# A minibinder against a Leptospira acyl-CoA thioester hydrolase

The target was an acyl-CoA thioester hydrolase of the YbgC/YbaW family from *Leptospira*, possibly a single domain of the protein.

Target sequence: MLSALKQSFLCFFEESDMSNKIYTINKIIRMQHCDPGGVVFTPQYFNLFVEAIEDWFREGIEFGFSQMVSRDHQGIPAMKIVAKFYKPSKLGDILEFRVKVKRLRRQNILIHVEALCEEERRCSADFLHGFASLNNLSLTDWPNDVHRKLAEYL

The site comprised a helical surface, from Thr42 to Val50, and a neighboring strand, from Met79 to Phe85, with flanking loops. A 68-residue minibinder laid its first helix across the site and paired its second strand with the target's strand through backbone hydrogen bonds.

Starting binder: MSEEEIREIAEIARRLLGIDNPSLVLRIIIRRDSDDEYTIEIFPSPGPDAPPLEIPRDGNETTVDYRR

Predicted starting complex, target first:
């Protein structure tokens, strides 16, 4: 009996690992991101990270921010950000952003974003987001279908 | 990291971190991990940073020791 329960539990985790997705999107570094010397100005990486996360919600999860905010009166405020910077990027670089989920809870998510240029790591960030109702400014549960799609990226 | 960069990070982060509790402040910690690598942590924090956001000059951006 204990052995059968362990086997069932392991099979569940194996199924989750087999559906482990990574969302990718390329973004070209534009002059608006750079200092006058054409090097990315560090604060602009936070805008780029959030763009990649927003793109992922729209395209990968099919739960875009316009639907979330405007139709459902919900949001995903950031609660903590940890960003790491390895090498600078410059005007004209094409950054491949890769998005995956590090931890998924019923009312929050820890998202990992990496940016690579020609397979070289440039930066990464962990975003802890709550899922909240804008009507009462409190955390709320992900819709079941949304939670299931988010879990595919674990 | 320059004062200008820290100020701009703070402005972007206020928009991203839904800080709706006026007793919380935005804390930005910049830590040099090696010669070429650094980490920026951003989170709301209670404490003595409650005045209007002023980025401390002695925490100027080139090296920050992370303390708990």
């Amino acid at each position: 009996m204990l052995s059968a329960l362990k086997q069932s539990f392991l099979c569940f985790f194996e199924e989750s690992d087999m559906s482990n997705k990574i969302y990718t999107i390329n973004k070209i570094i534009r002059m608006q991101h750079c200092d006058p010397g054409g090097v990315v100005f560090t604060p602009q990486y936070f805008n780029l990270f959030v763009e990649a996360i927003e793109d992922w919600f729209r395209e990968g999860i099919e739960f875009g921010f316009s639907q979330m905010v405007s139709r459902d009166h919900q949001g995903i405020p950031a609660m903590k950000i940890v960003a790491k910077f390895y090498k600078p990027s410059k005007l004209g670089d094409i950054l491949e952003f890769r998005v995956k989920v590090k931890r998924l809870r019923r009312q929050n998510i820890l998202i990992h974003v990496e940016a690579l240029c020609e397979e070289e790591r440039r930066c990464s960030a962990d975003f802890l987001h709550g899922f909240a109702s804008l009507n009462n400014l409190s955390l709320t549960d992900w819709p079941n279908d949304v939670h299931r799609k988010l879990a595919e990226y674990l | 990291m320059s004062e200008e960069e820290i100020r701009e990070i703070a402005e972007i982060a206020r928009r991203l971190l839904g800080i709706d509790n006026p007793s919380l402040v935005l804390r930005i910690i910049i830590r040099r991990d090696s010669d070429d690598e650094y980490t920026i942590e951003i989170f709301p924090s209670p404490g003595p940073d409650a005045p209007p956001l002023e980025i401390p000059r002695d925490g100027n951006e080139t090296t920050v020791d992370y303390r708990r």

All structures came from modelling, and effects on binding were computed from them rather than measured. At each step, a script mutated the best design so far.

## The helical face and the paired strand

The first step put methionine in place of Glu8, alanine in place of Ile9 and leucine in place of Ile12. All three original residues touched target Pro43, and they also met Phe41, Phe46 and Asn47, respectively. As a result of these mutations, predicted affinity decreased. The replacements kept those partners, but binder Met1 lost target Thr42 and binder Ile40 lost target Phe46, suggesting a disturbed fit nearby.

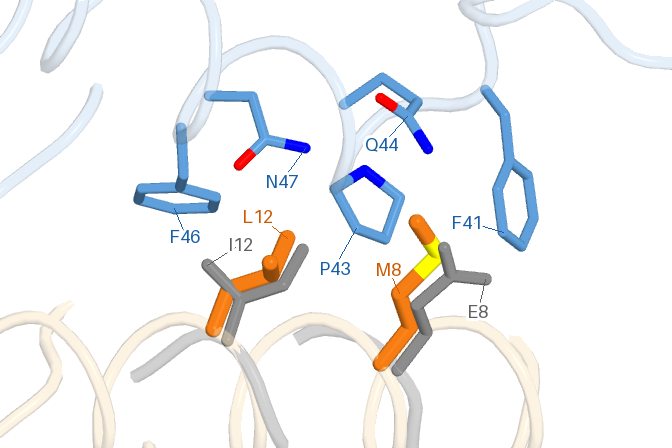
Methionine replaces Glu8 and leucine Ile12 near target Phe41, Pro43 and Asn47, with old side chains gray, new ones orange and target residues blue. Only one of the repeated predictions is pictured each time, with dashes for its possible hydrogen bonds; only those that persist from model to model count as bonds in the text.

On the binder's strand came tryptophan in place of Tyr38, tyrosine in place of Thr39 and isoleucine in place of Glu41. Tyr38 had hydrogen-bonded to target Thr42 and rested against Phe85, while the others met Lys84 and Val82. This sequence was predicted to bind more loosely. The packing survived, but the bond to Thr42, a possible contributor, disappeared with the tyrosine hydroxyl.

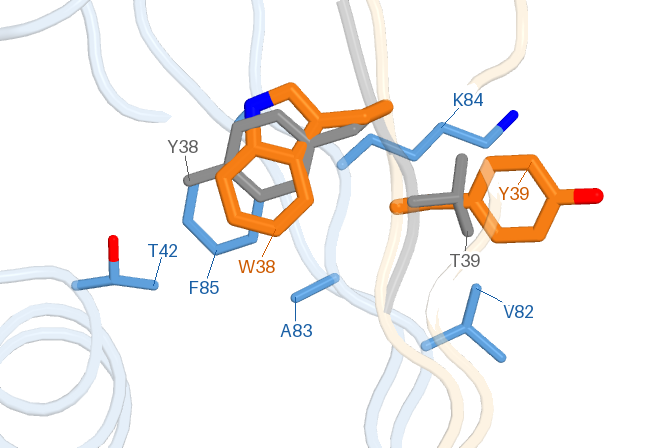
Tryptophan replaces Tyr38 and tyrosine Thr39 beside target Thr42, Lys84 and Phe85.

Next came alanine in place of Asp36, phenylalanine in place of Ile40 and aspartate in place of Glu41. Asp36 had grazed target Phe85 and Tyr86, Ile40 had bridged Phe46 and Phe85, and Glu41 had met Val82. Computed binding by this variant trailed that of the best design so far. Asp41 formed a salt bridge with target Lys80, but Phe40 missed Phe46 and binder Tyr38 lost Thr42. The larger ring may have fitted poorly.

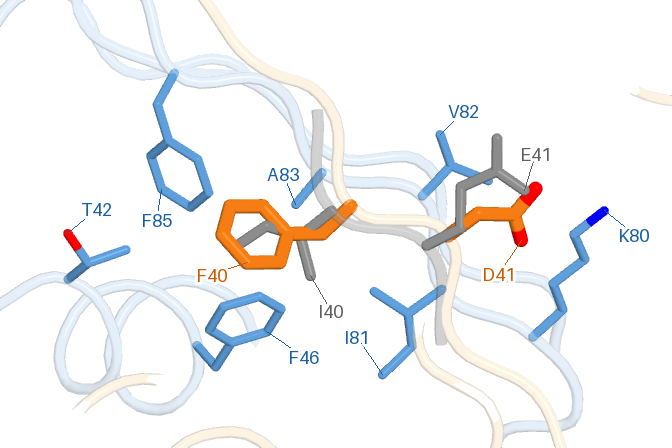
Phenylalanine replaces Ile40 and aspartate Glu41 near target Phe46, Lys80 and Phe85.

Glutamate in place of Ile40 then changed only the residue spanning the target's two phenylalanines. Owing to this mutation, the modelled complex weakened greatly. The backbone bond to target Ala83 persisted, but contact with Phe46 vanished. Burying a carboxylate among aromatic rings was probably costly.

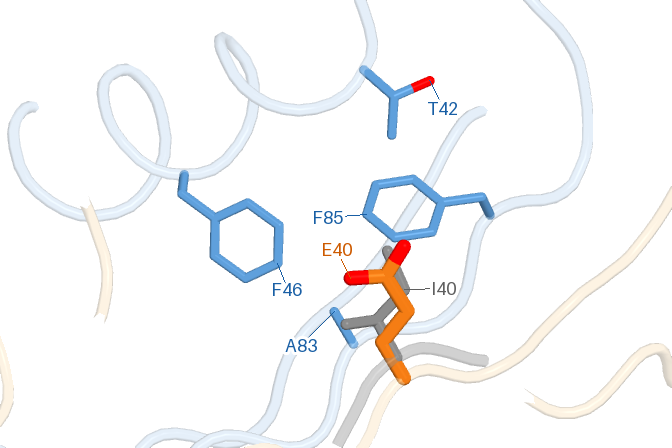
Glutamate replaces Ile40 near target Phe46, Ala83 and Phe85.

On the helix, aspartate in place of Ile12 altered a side chain lying against target Pro43 and Asn47. Expected affinity fell as a result. The short, charged aspartate only skimmed both residues, apparently leaving this surface poorly covered.

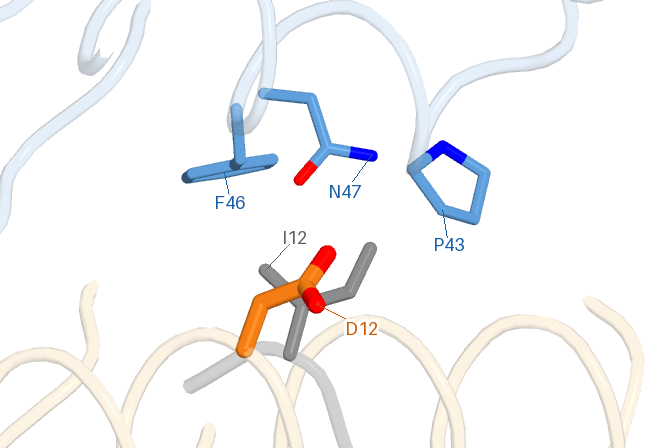
Aspartate replaces Ile12 beside target Pro43, Phe46 and Asn47.

Another step combined tyrosine in place of Arg15, alanine in place of Asp36 and glycine in place of Glu41. Arg15 had no lasting partner, Asp36 lightly touched target Phe85 and Tyr86, and Glu41 lay against Val82. The resulting sequence bound more loosely in the prediction. Tyr15 found no partner either, and Gly41 scarcely reached Val82. Glycine's flexibility may have unsettled the strand, although its effect was not isolated.

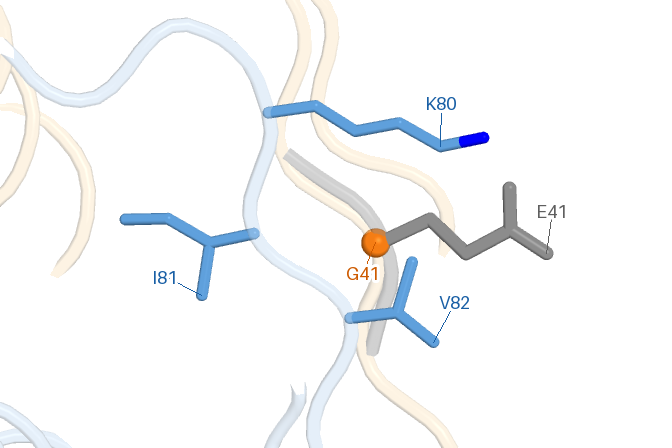
Glycine replaces Glu41 opposite target Lys80, Ile81 and Val82.

Leucine in place of Ile12 was then tried alone, at the contact with target Pro43 and Asn47. Its predicted binding fell short of that of the best design so far. Leucine retained Asn47 but lost Pro43. Because the two side chains are isomers, shape evidently mattered as well as hydrophobicity.

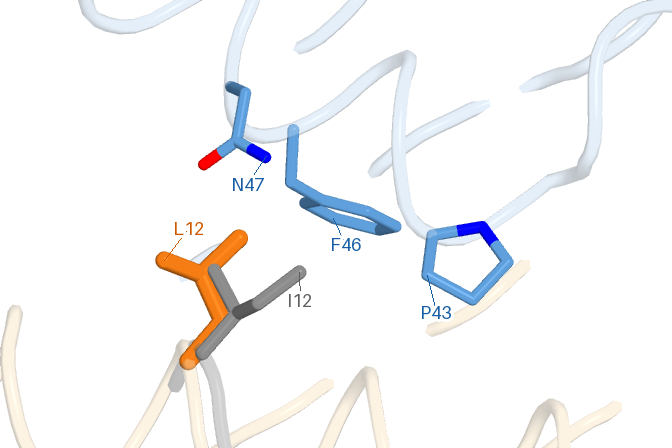
Leucine replaces Ile12 beside target Pro43, Phe46 and Asn47.

The following step put glycine in place of both Glu5 and Ile9, and methionine in place of Asp36. Glu5 had covered target Phe41 and Pro43, Ile9 had covered Pro43 and Phe46, and Asp36 had brushed Phe85 and Tyr86. With these mutations, the computed complex weakened sharply. The glycines hardly met the target, and Met36 remained peripheral. Lost packing and a less stable helix were both plausible causes.

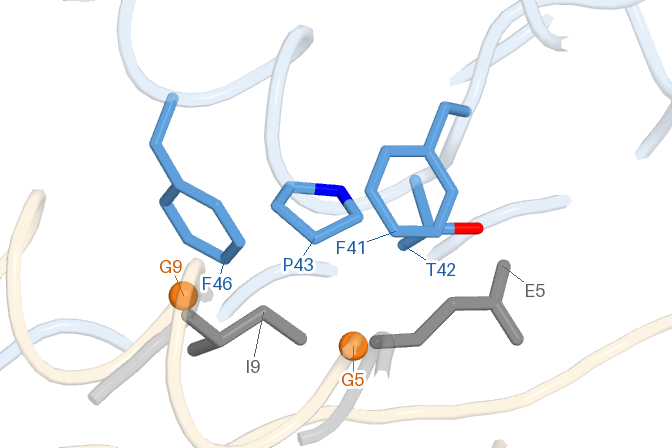
Glycines replace Glu5 and Ile9 over target Phe41, Pro43 and Phe46.

## The surface around target Ala78

Phenylalanine in place of Leu17 came with arginine in place of Asp20 and lysine in place of Pro44. Leu17 had rested on target Ala78 and Ile81, while the others grazed Leu137 and Met79, respectively. Predicted affinity increased, and all three mutations were carried forward. Phe17 spread across the target from Ala78 to Ile81, whereas Arg20 had no steady partner and Lys44 still only brushed Met79. The ring's broader coverage was the likeliest explanation, though it was never tested alone.

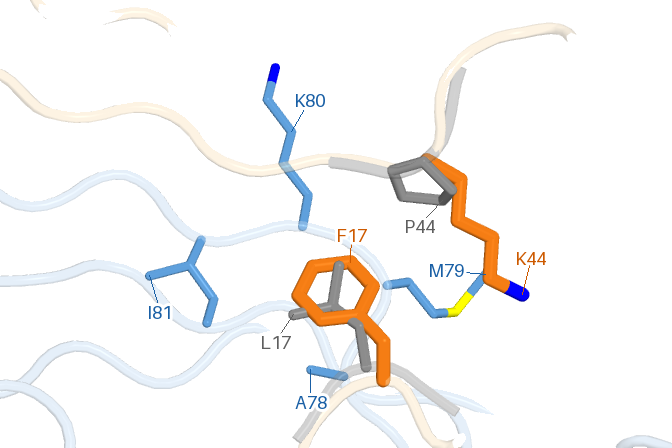
Phenylalanine replaces Leu17 and lysine Pro44 along target Ala78 to Ile81.

That design received tyrosine in place of Phe17, aspartate in place of Glu37 and glutamate in place of Lys44. The old residues met the target's Ala78–Ile81 stretch, Tyr86 and, faintly, Met79. The new sequence was expected to bind more loosely. The acidic residues kept their contacts, but Tyr17 lost Lys80 and Ile81, perhaps because its hydroxyl was hard to accommodate.

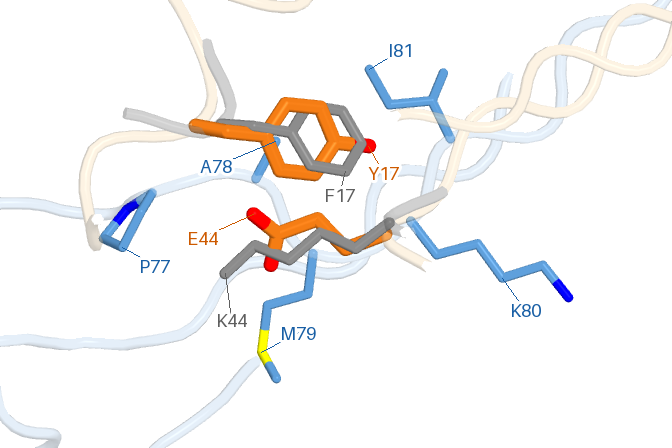
Tyrosine replaces Phe17 and glutamate Lys44 along target Pro77 to Ile81.

Glutamine in place of Phe17 changed the same contact, together with aspartate in place of Glu5 and tyrosine in place of Glu8, both over target Phe41 and Pro43. Modelled binding lagged far behind that of the best design so far. Gln17 hydrogen-bonded to the backbone of target Ala78, and Tyr8 to Gln44, but the binder shifted and its Leu16 lost a backbone bond to Ala78. The new polar contacts apparently could not offset the lost aromatic packing and altered seating.

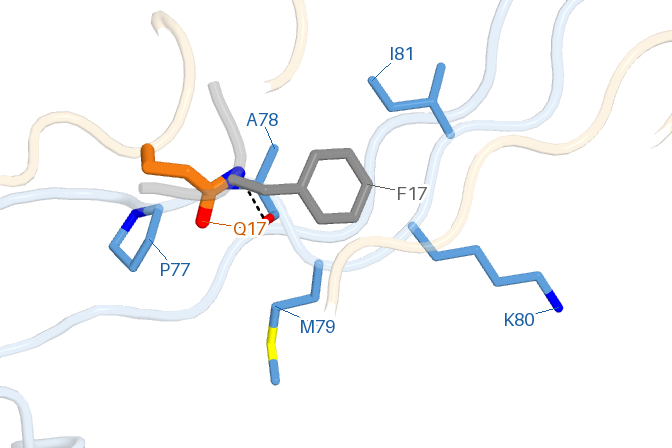
Glutamine replaces Phe17 near target Pro77 to Ile81.

## The amino-terminal region and the third strand

Arginine in place of Met1, methionine in place of Glu8 and glutamine in place of Ile9 altered contacts with target Thr42, Phe41, Pro43 and Phe46. Owing to these mutations, the predicted complex became much weaker. The binder could not be placed reliably, so its contacts offered no explanation.

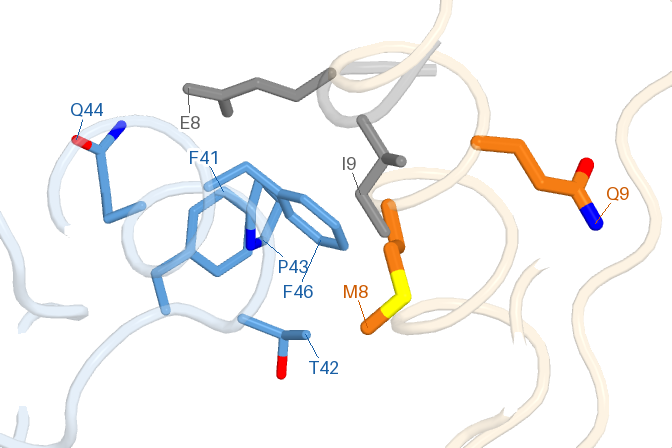
Glutamine replaces Ile9 and methionine Glu8 near target Phe41, Pro43 and Phe46, with the variant overlaid on the earlier pose.

Arginine in place of Pro56 changed a third-strand residue that had no regular contact with the target. As a result, computed affinity rose greatly, and the mutation was kept. Arg56 made no steady contact either, but binder Arg31 no longer lay near the like-charged target Lys84. Relief of that repulsion, or a more regular strand without proline, may have helped indirectly.

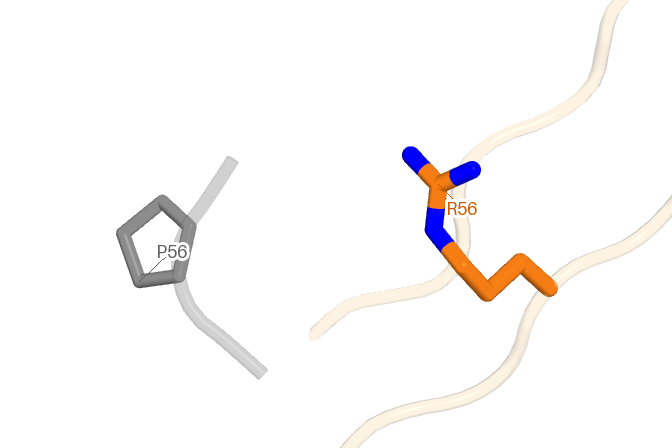
Arginine replaces Pro56, with the old binder overlaid on the new pose and no target residue near enough to draw.

## The rim and adjoining strand contacts

Alanine in place of Glu4 and glycine in place of Glu8 were combined with threonine in place of Glu41. The first two had touched target Phe41, with Glu8 also meeting Pro43 and by now hydrogen-bonding to Gln44. Glu41 had met Val82. This sequence was predicted to bind about as tightly and was not adopted. All three positions kept only faint contacts, while binder Glu5 gained a possibly compensating hydrogen bond to target Thr42.

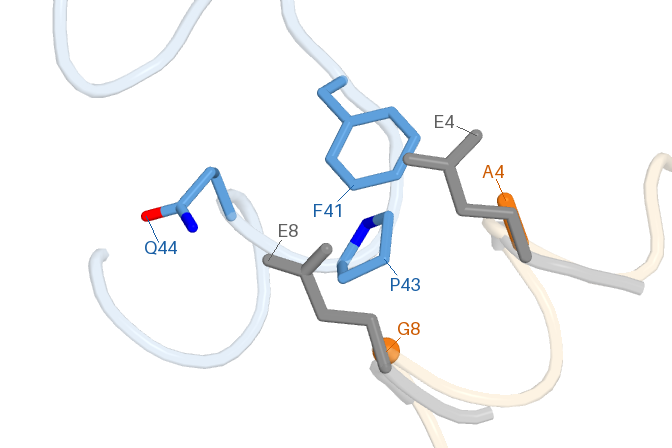
Glycine replaces Glu8 and alanine Glu4 near target Phe41, Pro43 and Gln44.

Then came tryptophan in place of Arg20, tyrosine in place of Asp36 and aspartate in place of Tyr38. Arg20 had settled against target Leu137, Asp36 grazed Phe85 and Tyr86, and Tyr38 engaged Thr42 and Phe85. Expected binding trailed that of the best design so far. Trp20 reached target Gly75, Pro77, Ala132, Leu134 and Leu137, but Asp38 retained only the backbone bond to Phe85. Losing the tyrosine may have outweighed the added surface.

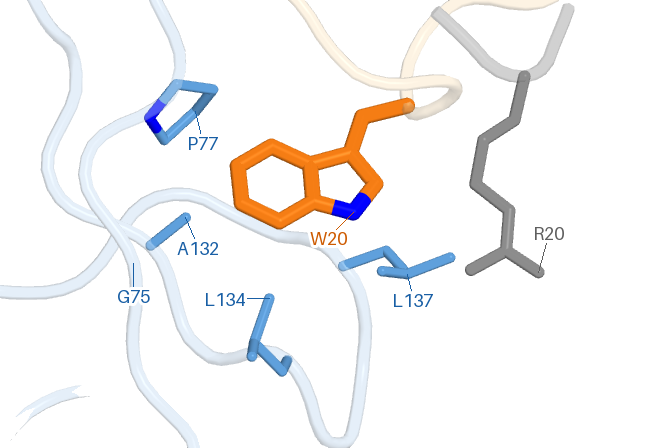
Tryptophan replaces Arg20 near target Pro77, Leu134 and Leu137, with the old binder overlaid on the new pose.

Proline in place of Glu8, lysine in place of Glu37 and isoleucine in place of Tyr38 changed residues that met target Phe41, Pro43 and Gln44, target Tyr86, and target Thr42 and Phe85, respectively. The modelled complex weakened. Ile38 lost the tyrosine's side-chain contacts, Lys37 approached the positive target Lys84, and proline could have strained the helix. Any of these might have contributed.

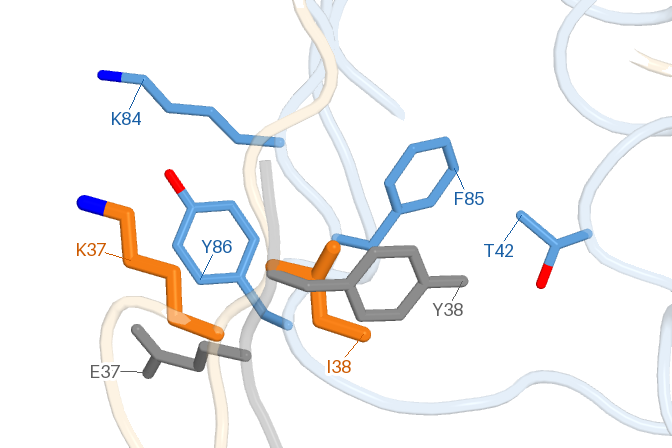
Isoleucine replaces Tyr38 and lysine Glu37 near target Thr42, Lys84, Phe85 and Tyr86.

Glycine in place of Glu8, on its own, removed the side chain touching target Phe41, Pro43 and Gln44. Predicted affinity held roughly steady, and the mutation was not retained. Gly8 merely skimmed Pro43, and binder Glu5 again bonded to target Thr42, suggesting that Glu8's contacts were dispensable or replaceable.

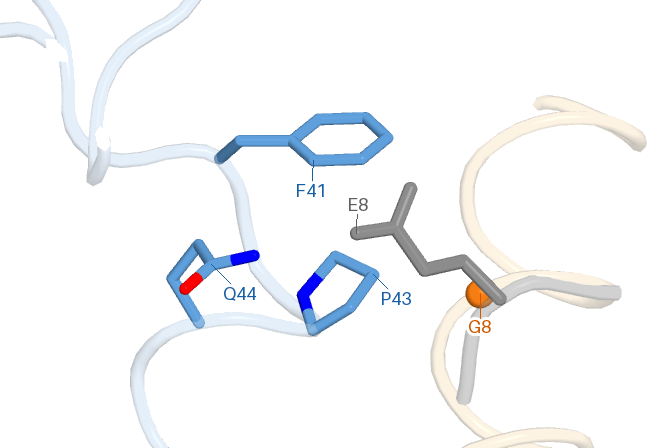
Glycine replaces Glu8 beside target Phe41, Pro43 and Gln44.

## The interface as a whole

The best design overall carried phenylalanine in place of Leu17, arginine in place of Asp20, lysine in place of Pro44 and arginine in place of Pro56. Its interface was modelled with confidence, and its predicted binding far surpassed that of the starting design.

Final binder: MSEEEIREIAEIARRLFGIRNPSLVLRIIIRRDSDDEYTIEIFKSPGPDAPPLEIRRDGNETTVDYRR

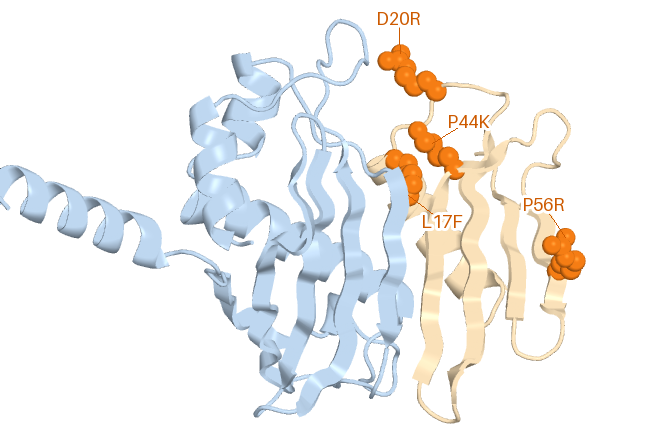
The final complex shows the target in pale blue, the binder in pale orange and the changed side chains as orange spheres.

The predictions favored a binder strand paired with target Ile81, Ala83 and Phe85, supported by closely fitting nonpolar side chains. Isoleucine suited binder position 40, between target Phe46 and Phe85, and position 12, over Pro43. Evidence from combined mutations also favored isoleucine at 9, phenylalanine at 17 across target Ala78 to Ile81, and tyrosine at 38, where it could both pack and hydrogen-bond to target Thr42. Away from the interface, arginine was strongly preferred to proline at 56, while position 8 tolerated losing its side chain.

The predictions disfavored acidic residues at binder positions 12 and 40 and, less certainly, polar groups at 17, glycines at both 5 and 9, and positive charge near target Lys84. New hydrogen bonds or salt bridges generally did not rescue designs that had lost central packing.